# A nanobody against the helical face of a DC-UbP/UBTD2 domain

The target was a DC-UbP/UBTD2 N-terminal domain-containing protein from the green algal family Selenastraceae, and the sequence used may be just one domain of it. The site lay mostly on helices, where hydrophobic side chains sat beside charged ones. All structures and binding effects described here were computed; none were measured.

Target sequence: MGCFQSKEEAAPGARPRGGKQEQEVAQIRKAVWKADQPLTAAELKRRRDEFWDTQPYYGGSKEIWDVLKAAVASEPALAKVLLEAAEVKVVRHDMSVSYDSRGFRYELPQFVLADPTNLLP

Starting nanobody: EVQLQASGGGLVQAGGSLRLSCAASRSISGVIANGWYRQAPGKQRELVASIYPFNITYYPDSVKGRFAISRDNAENTVYLQMNSLKPEDTAVYYCNTRVTEDTEFWGQGTQVTVSS

In silico complex, binder last:
Amino acid sequence: MGCFQSKEEAAPGARPRGGKQEQEVAQIRKAVWKADQPLTAAELKRRRDEFWDTQPYYGGSKEIWDVLKAAVASEPALAKVLLEAAEVKVVRHDMSVSYDSRGFRYELPQFVLADPTNLLP
Amino acid sequence: EVQLQASGGGLVQAGGSLRLSCAASRSISGVIANGWYRQAPGKQRELVASIYPFNITYYPDSVKGRFAISRDNAENTVYLQMNSLKPEDTAVYYCNTRVTEDTEFWGQGTQVTVSS
């Protein structure tokens, strides 16, 4: 089920499906980032929970969002295995941008990809 | 709130089979992974099976082809079928359910002992 061809992302202003400007990466690496303002672990958890709970309502497949969530929570080698098994094409080493087999574009913000370097206890 | 109960361990001869069960006290929403881990005395806990969205499964080479993870969402239960057991499979086995990067639940261990 599902369209595997050149369907644009559901959101207004989404990039046209079928663009091949982005190449699948060979390996995944953890993101490294610093928050503009230091975050506590509790604040970070709240932001992550809100992101994962809300994104499927704006587009994409719930199942693909779930596999991305699992991949982010996994070591890079396992993440690659999960994403390949789900036919998800990762085009950024930190997993910040990927496409499913129907061409929908998934963007993950830095705060879900890794803990910031200035995380407060 | 959520409690995981692992069961099904015991003593078995090499070449035998066991089926472990991990029952959750209630339905858990948002699960991103269910897993089975084991820990032998003096060793670090290691993953032996996991199941992800789309029923994607993963096994390390040491158990691949011998162990099979499955789940029954209607019964809130995850299973580990262990076949062709070897003495080196002797360990305490733990089940785990992961909901987020920061939120996971562990069951109590169940002992598996494989005699030669």

Numbering is sequential along each chain, not by an antibody scheme. Each variant was made from the best design so far, called the parent sequence, and compared with it.

At the start, the nanobody's second binding loop, CDR2, did most of the packing. Its Tyr52 lay against target Leu82, Pro53 against Asp66 and Val67, Phe54 against Glu63, Ile64 and Ala86, Ile56 against Leu82 and Ala85, and Tyr58 against Leu78. In CDR1, Ile32 rested on target Lys69 and Ala70. In CDR3, Arg98 hydrogen-bonded to the backbone of target Ala73, a residue that binder Glu101 also leaned on.

## CDR2 and the surface around target Val67 and Leu82

The first variant changed binder proline 53 to tryptophan and glutamate 101 to phenylalanine. Predicted binding was greatly reduced. Where the proline had met target Asp66 and Val67, and the glutamate Ala73, there was no longer a reliable placement for the nanobody. The large rings may have been hard to accommodate, though neither was tested alone.

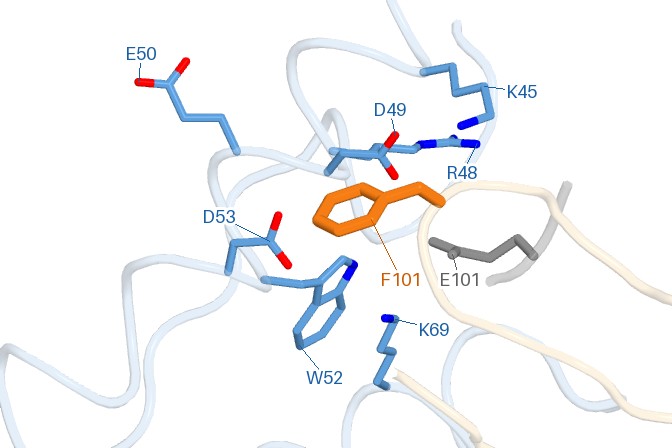
Glutamate 101 to phenylalanine, overlaid on the parent pose near target Lys45, Arg48 and Trp52, with the old side chain gray, the new one orange and target residues blue. The close-ups each come from a single predicted structure, whose polar contacts are dashed; the description keeps to bonds found in a majority of the models.

Changing binder tyrosine 52 to isoleucine sharply reduced predicted binding. The ring had rested on target Leu82, and without it the docking became uncertain. A shorter, branched side chain probably could not cover the same surface.

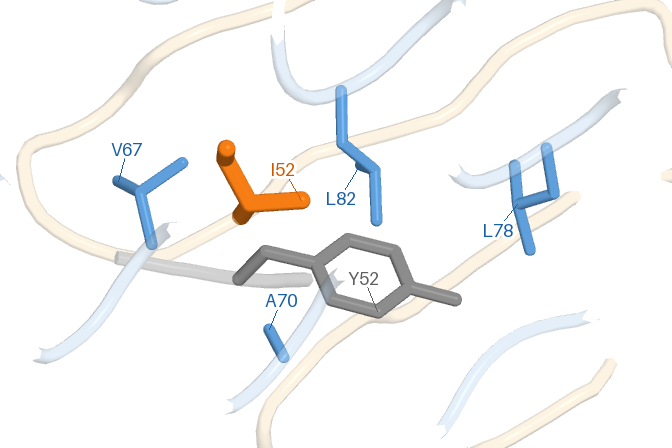
Tyrosine 52 to isoleucine, with target Val67, Ala70, Leu78 and Leu82.

Next came binder tyrosine 52 to valine with phenylalanine 54 to tyrosine, and predicted binding was reduced. The old rings had reached target Leu82 and the patch of Glu63, Ile64 and Ala86; the new residues could not be placed with confidence. The contacts did not explain why this cost less than isoleucine at 52.

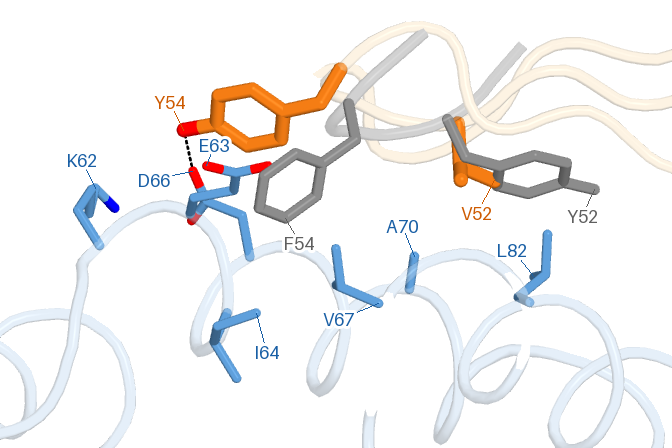
Tyrosine 52 to valine and phenylalanine 54 to tyrosine, with target Glu63, Ile64 and Leu82.

With binder isoleucine 56 changed to leucine, predicted binding was greatly reduced. The fit against target Leu82 and Ala85 gave way to an ill-defined complex. These side chains are isomers, so the position of the branch seemed to matter beyond hydrophobicity alone.

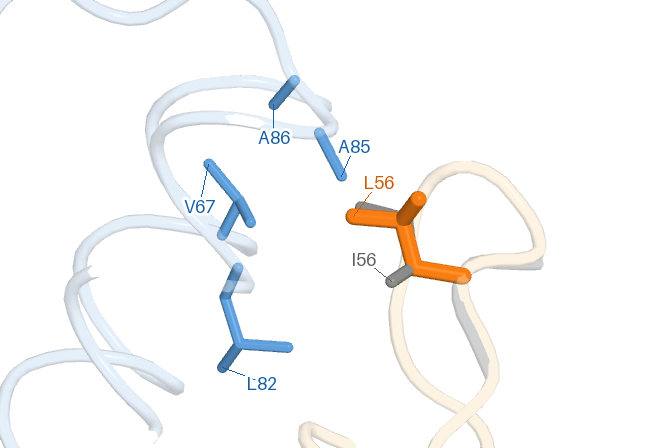
Isoleucine 56 to leucine, overlaid on the parent pose beside target Leu82, Ala85 and Ala86.

## CDR1 and CDR3 near target Lys69

Binder isoleucine 32 to asparagine, together with valine 99 to proline, strongly reduced predicted binding. The isoleucine had covered target Lys69 and Ala70, while the valine only grazed Lys69, and the variant had no dependable binding geometry. An amide may have suited that nonpolar contact poorly, or proline may have distorted CDR3.

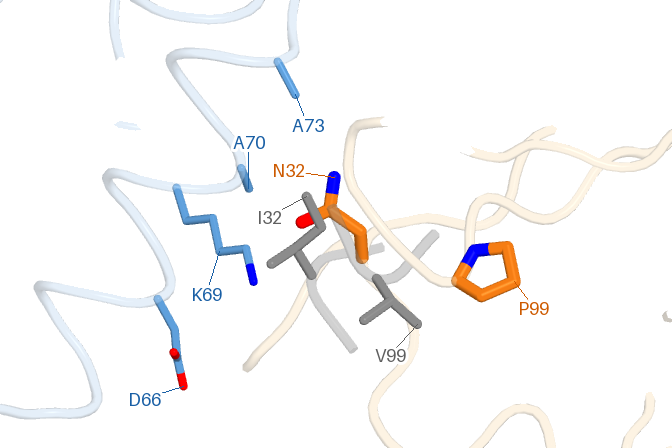
Isoleucine 32 to asparagine and valine 99 to proline, with target Lys69, Ala70 and Ala73.

Another variant changed binder isoleucine 32 to leucine and aspartate 102 to serine, leaving predicted binding much reduced. Its orientation on the target was unresolved. The aspartate had merely brushed target Arg48, so disturbed packing at target Lys69 and Ala70 seemed the likelier cause.

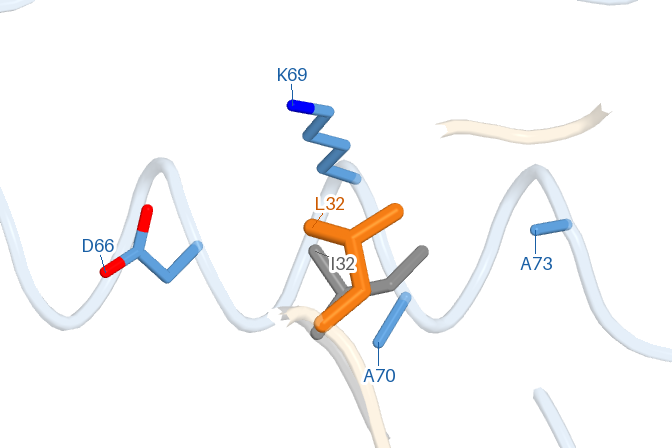
Isoleucine 32 to leucine, overlaid on the parent pose beside target Lys69 and Ala70.

When binder isoleucine 32 to leucine was paired with aspartate 102 to phenylalanine, predicted binding was again greatly reduced. No trustworthy contacts replaced the old ones. A similar result with such different residues at 102 cast suspicion on the shared leucine, without isolating it. The starting design remained the parent sequence.

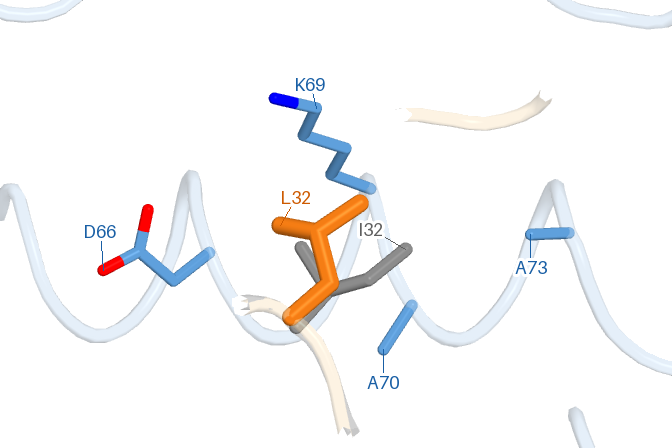
Isoleucine 32 to leucine in this variant, overlaid on the parent pose with target Asp66, Lys69, Ala70 and Ala73.

## CDR2 and CDR3 across the helical face

Binder tyrosine 52 to phenylalanine and phenylalanine 54 to leucine together improved predicted binding. Phe52 kept target Leu82 and also reached Leu78. Leu54 stayed against target Glu63 but traded Ile64 and Ala86 for Val67. A ring without its hydroxyl plausibly suited the target leucines, and the smaller residue at 54 may have let the loop settle. Both changes were carried forward, their separate contributions unknown.

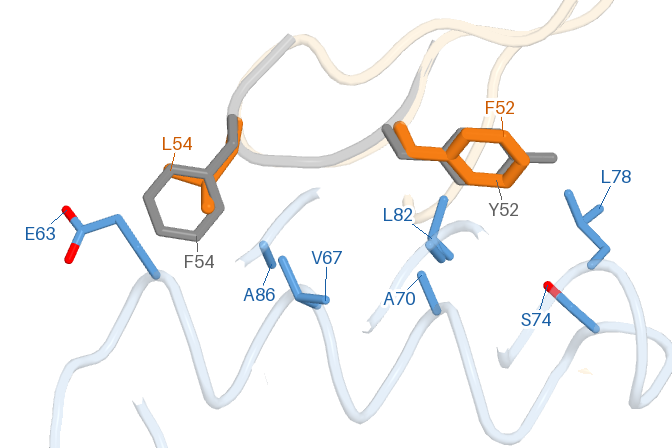
Tyrosine 52 to phenylalanine and phenylalanine 54 to leucine, with target Glu63, Val67, Leu78 and Leu82.

In the binder's CDR3, changing threonine 100 to serine and aspartate 102 to threonine greatly improved predicted binding. Neither old residue had a persistent contact in this parent sequence, and Ser100 and Thr102 only skimmed target Lys69 and Lys45, respectively. Nearby, however, the backbone of binder Val99 gained a hydrogen bond to target Lys69. The benefit may therefore have come indirectly, through loop shape. Both changes joined the parent sequence.

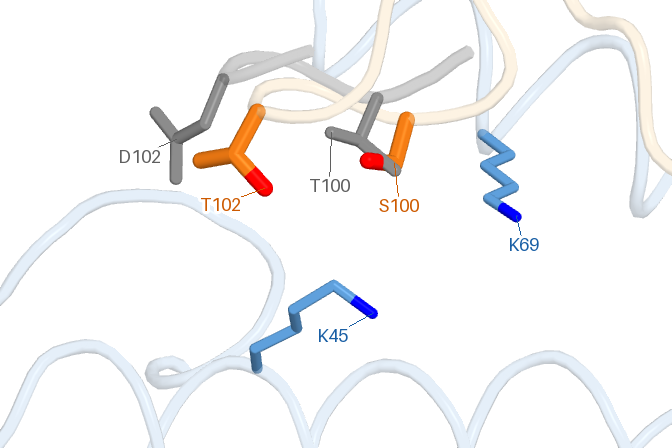
Threonine 100 to serine and aspartate 102 to threonine, with target Lys45 and Lys69.

A single change, binder leucine 54 to aspartate, severely reduced predicted binding. The leucine had lain against target Glu63 and Val67, whereas the variant found no convincing seat. A carboxylate would probably be repelled by the glutamate and costly to bury against the valine.

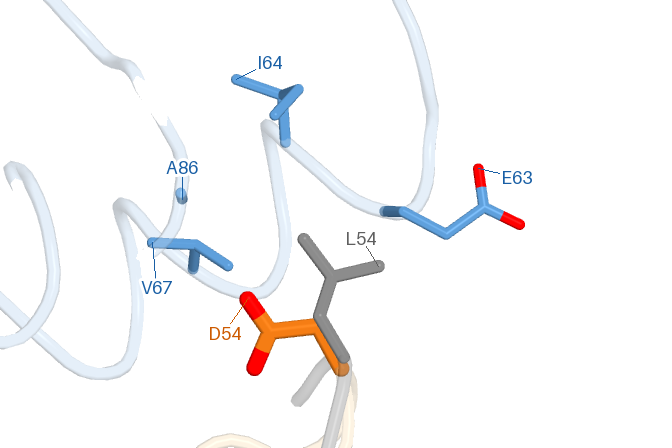
Leucine 54 to aspartate, overlaid on the parent pose beside target Glu63 and Val67.

Changing binder isoleucine 32 to glutamate and tyrosine 58 to leucine left predicted binding greatly reduced. Glu32 still met target Lys69 and Ala70, Leu58 still met target Leu78, and the backbone of binder Gly30 gained a hydrogen bond to Lys69. But binder Ile56 lost target Ala86, which it had reached in the parent sequence, and binder Glu101 lost target Ala73. The fit may have loosened away from the changed positions.

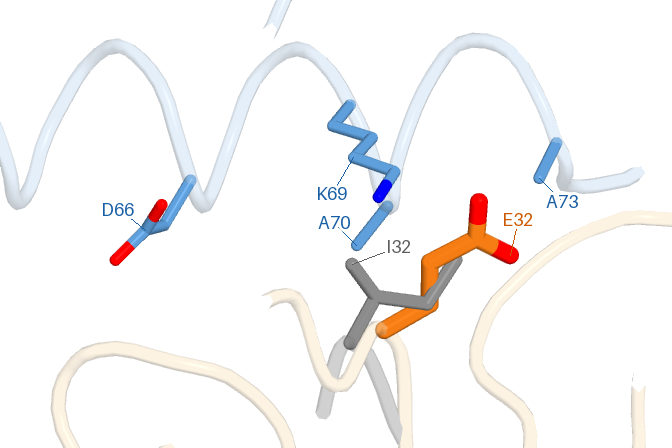
Isoleucine 32 to glutamate, with target Asp66, Lys69 and Ala70.

The next variant carried binder proline 53 to asparagine and isoleucine 56 to phenylalanine, and predicted binding was sharply reduced. The proline had sat on target Asp66 and Val67, and the isoleucine across Leu82, Ala85 and Ala86; the new complex was too uncertain to read. A floppier turn or an oversized ring could each have been responsible.

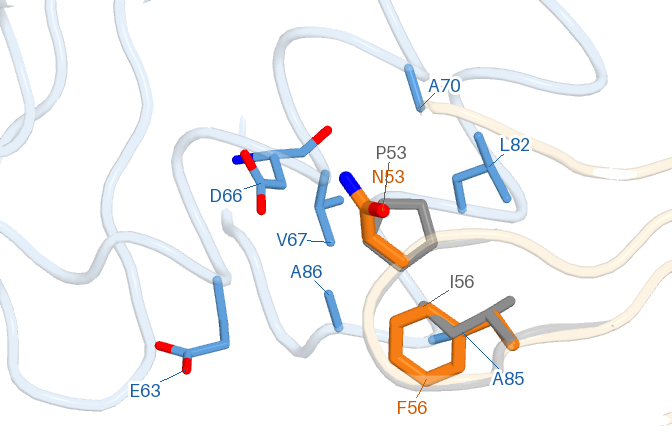
Proline 53 to asparagine and isoleucine 56 to phenylalanine, overlaid on the parent pose with target Asp66, Val67, Leu82 and Ala85.

## The stretch from target Ala70 to Ala86

With binder tyrosine 58 changed to leucine and arginine 98 to isoleucine, predicted binding was much reduced. Leu58 only grazed target Leu78 and Val81, and Ile98 lost the arginine's hydrogen bond to the backbone of target Ala73. The nanobody shifted, its Gly30 backbone bonding to target Lys69 while its Ile56 left target Ala86. Either original residue may have helped hold the orientation.

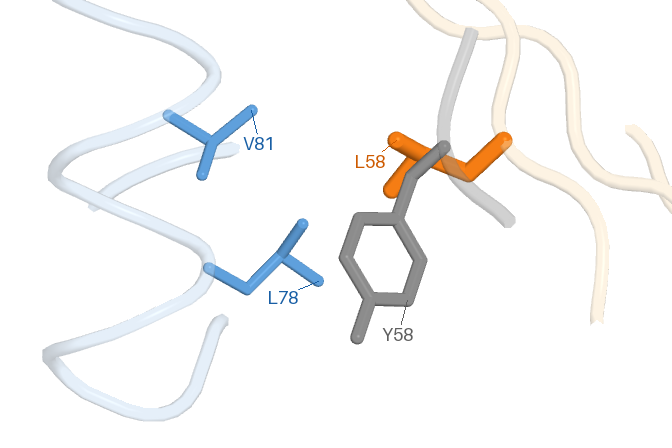
Tyrosine 58 to leucine, with target Leu78 and Val81.

Changing binder alanine 33 to isoleucine improved predicted binding. The alanine had made no lasting contact, whereas the isoleucine reached target Ala70. The longer hydrocarbon side chain probably filled spare room over that small residue. Made alone, this change could take the credit, and it entered the parent sequence.

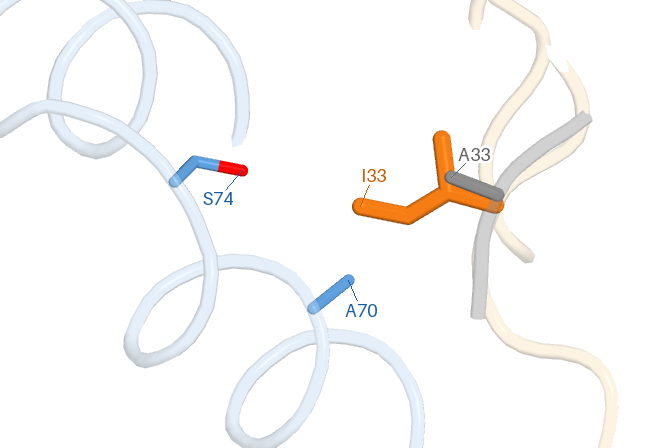
Alanine 33 to isoleucine, with target Ala70 and Ser74.

Binder isoleucine 32 to tryptophan, combined with proline 53 to tyrosine, greatly reduced predicted binding. Both old residues had touched target Ala70, with the isoleucine also on Lys69 and the proline on Asp66 and Val67. The variant could not be docked reliably, perhaps because the helix lay too close to admit large rings.

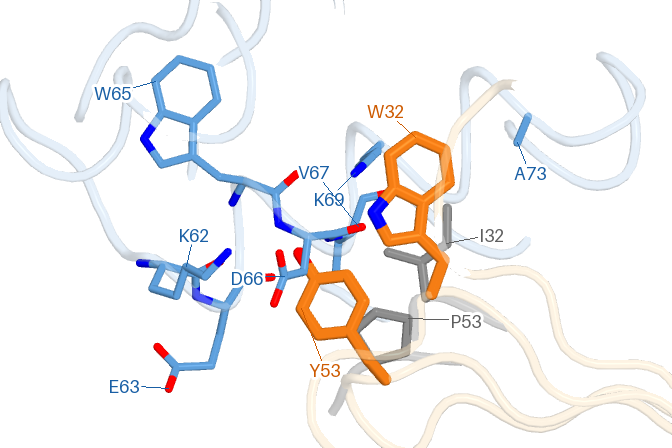
Isoleucine 32 to tryptophan and proline 53 to tyrosine, overlaid on the parent pose with target Asp66, Val67 and Lys69.

After binder isoleucine 56 was changed to methionine and valine 99 to aspartate, predicted binding was strongly reduced. Met56 kept target Leu82 but lost Ala85 and Ala86. Position 99 gave up its backbone hydrogen bond to target Lys69 and brought a negative charge near target Asp49. Binder Ile32 gained packing against target Asp66, and binder Glu101 a salt bridge to target Lys30, apparently too little to compensate.

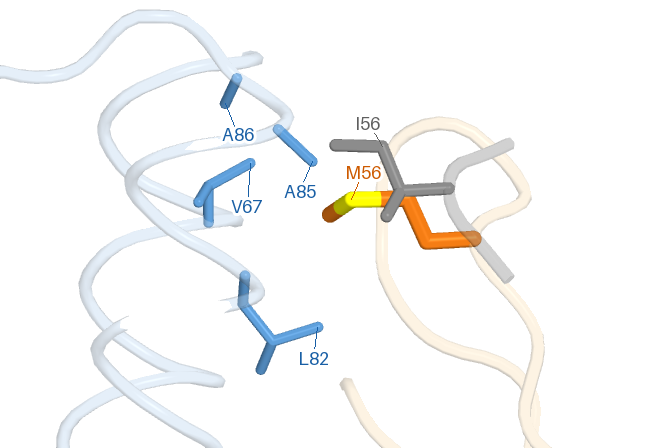
Isoleucine 56 to methionine, with target Leu82, Ala85 and Ala86.

Changing binder isoleucine 56 to tryptophan and arginine 98 to isoleucine also greatly reduced predicted binding. Trp56 kept target Leu82 and Ala85 but exchanged Ala86 for Val81. Position 98 only brushed target Ala73 both before and after, so a poor fit of the indole was a plausible, though unproven, cause.

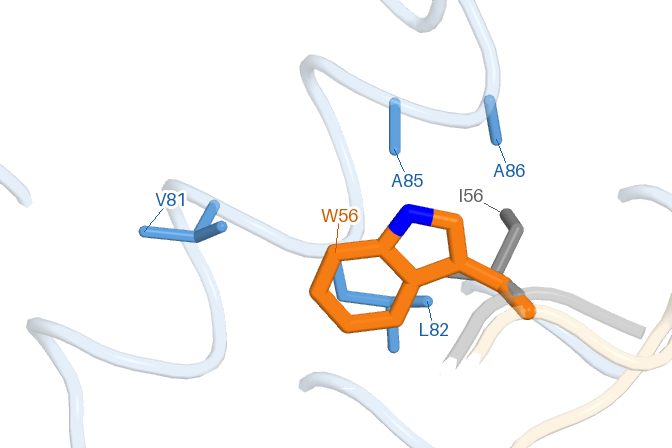
Isoleucine 56 to tryptophan, with target Val81, Leu82, Ala85 and Ala86.

## The whole interface

The best design carried alanine 33 to isoleucine, tyrosine 52 to phenylalanine, phenylalanine 54 to leucine, threonine 100 to serine and aspartate 102 to threonine. Its predicted binding was greatly improved over the start, and its interface was modelled with confidence.

Final nanobody: EVQLQASGGGLVQAGGSLRLSCAASRSISGVIINGWYRQAPGKQRELVASIFPLNITYYPDSVKGRFAISRDNAENTVYLQMNSLKPEDTAVYYCNTRVSETTEFWGQGTQVTVSS

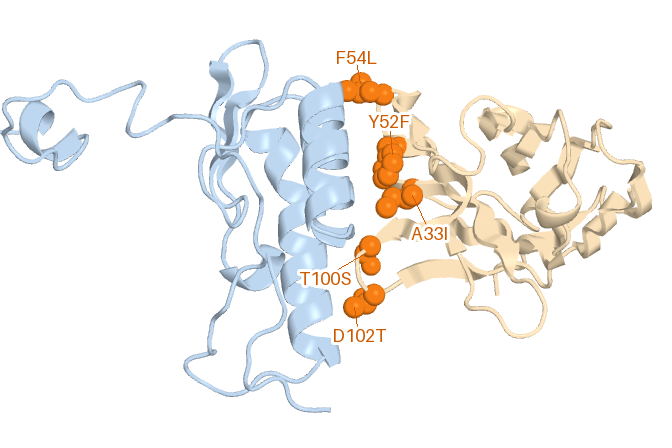
The final complex, with the target pale blue, the binder pale orange and side chains that differ from the start as orange spheres.

The predictions favored a closely fitted hydrophobic surface built from the binder's CDR2 and CDR1. That meant an aromatic ring at 52 over target Leu78 and Leu82, a nonpolar residue such as leucine at 54 beside Val67, isoleucine at 56 across Leu82, Ala85 and Ala86, and isoleucine at 33 on Ala70. Binder Ile32, Pro53 and Tyr58 also appeared worth keeping, although they were only ever changed alongside another residue. In CDR3, the favored loop had small, neutral polar residues at 100 and 102, the Val99 backbone bonded to target Lys69, and Glu101 against target Val72 and Ala73.

The predictions argued against aspartate near the target's acidic residues, clearly at binder position 54 and possibly at 99. They also disfavored every variant with a branched aliphatic residue at 52 or a bulky aromatic at 32, 53 or 56. Shape seemed to count alongside hydrophobicity, since at 56 even leucine could not stand in for isoleucine.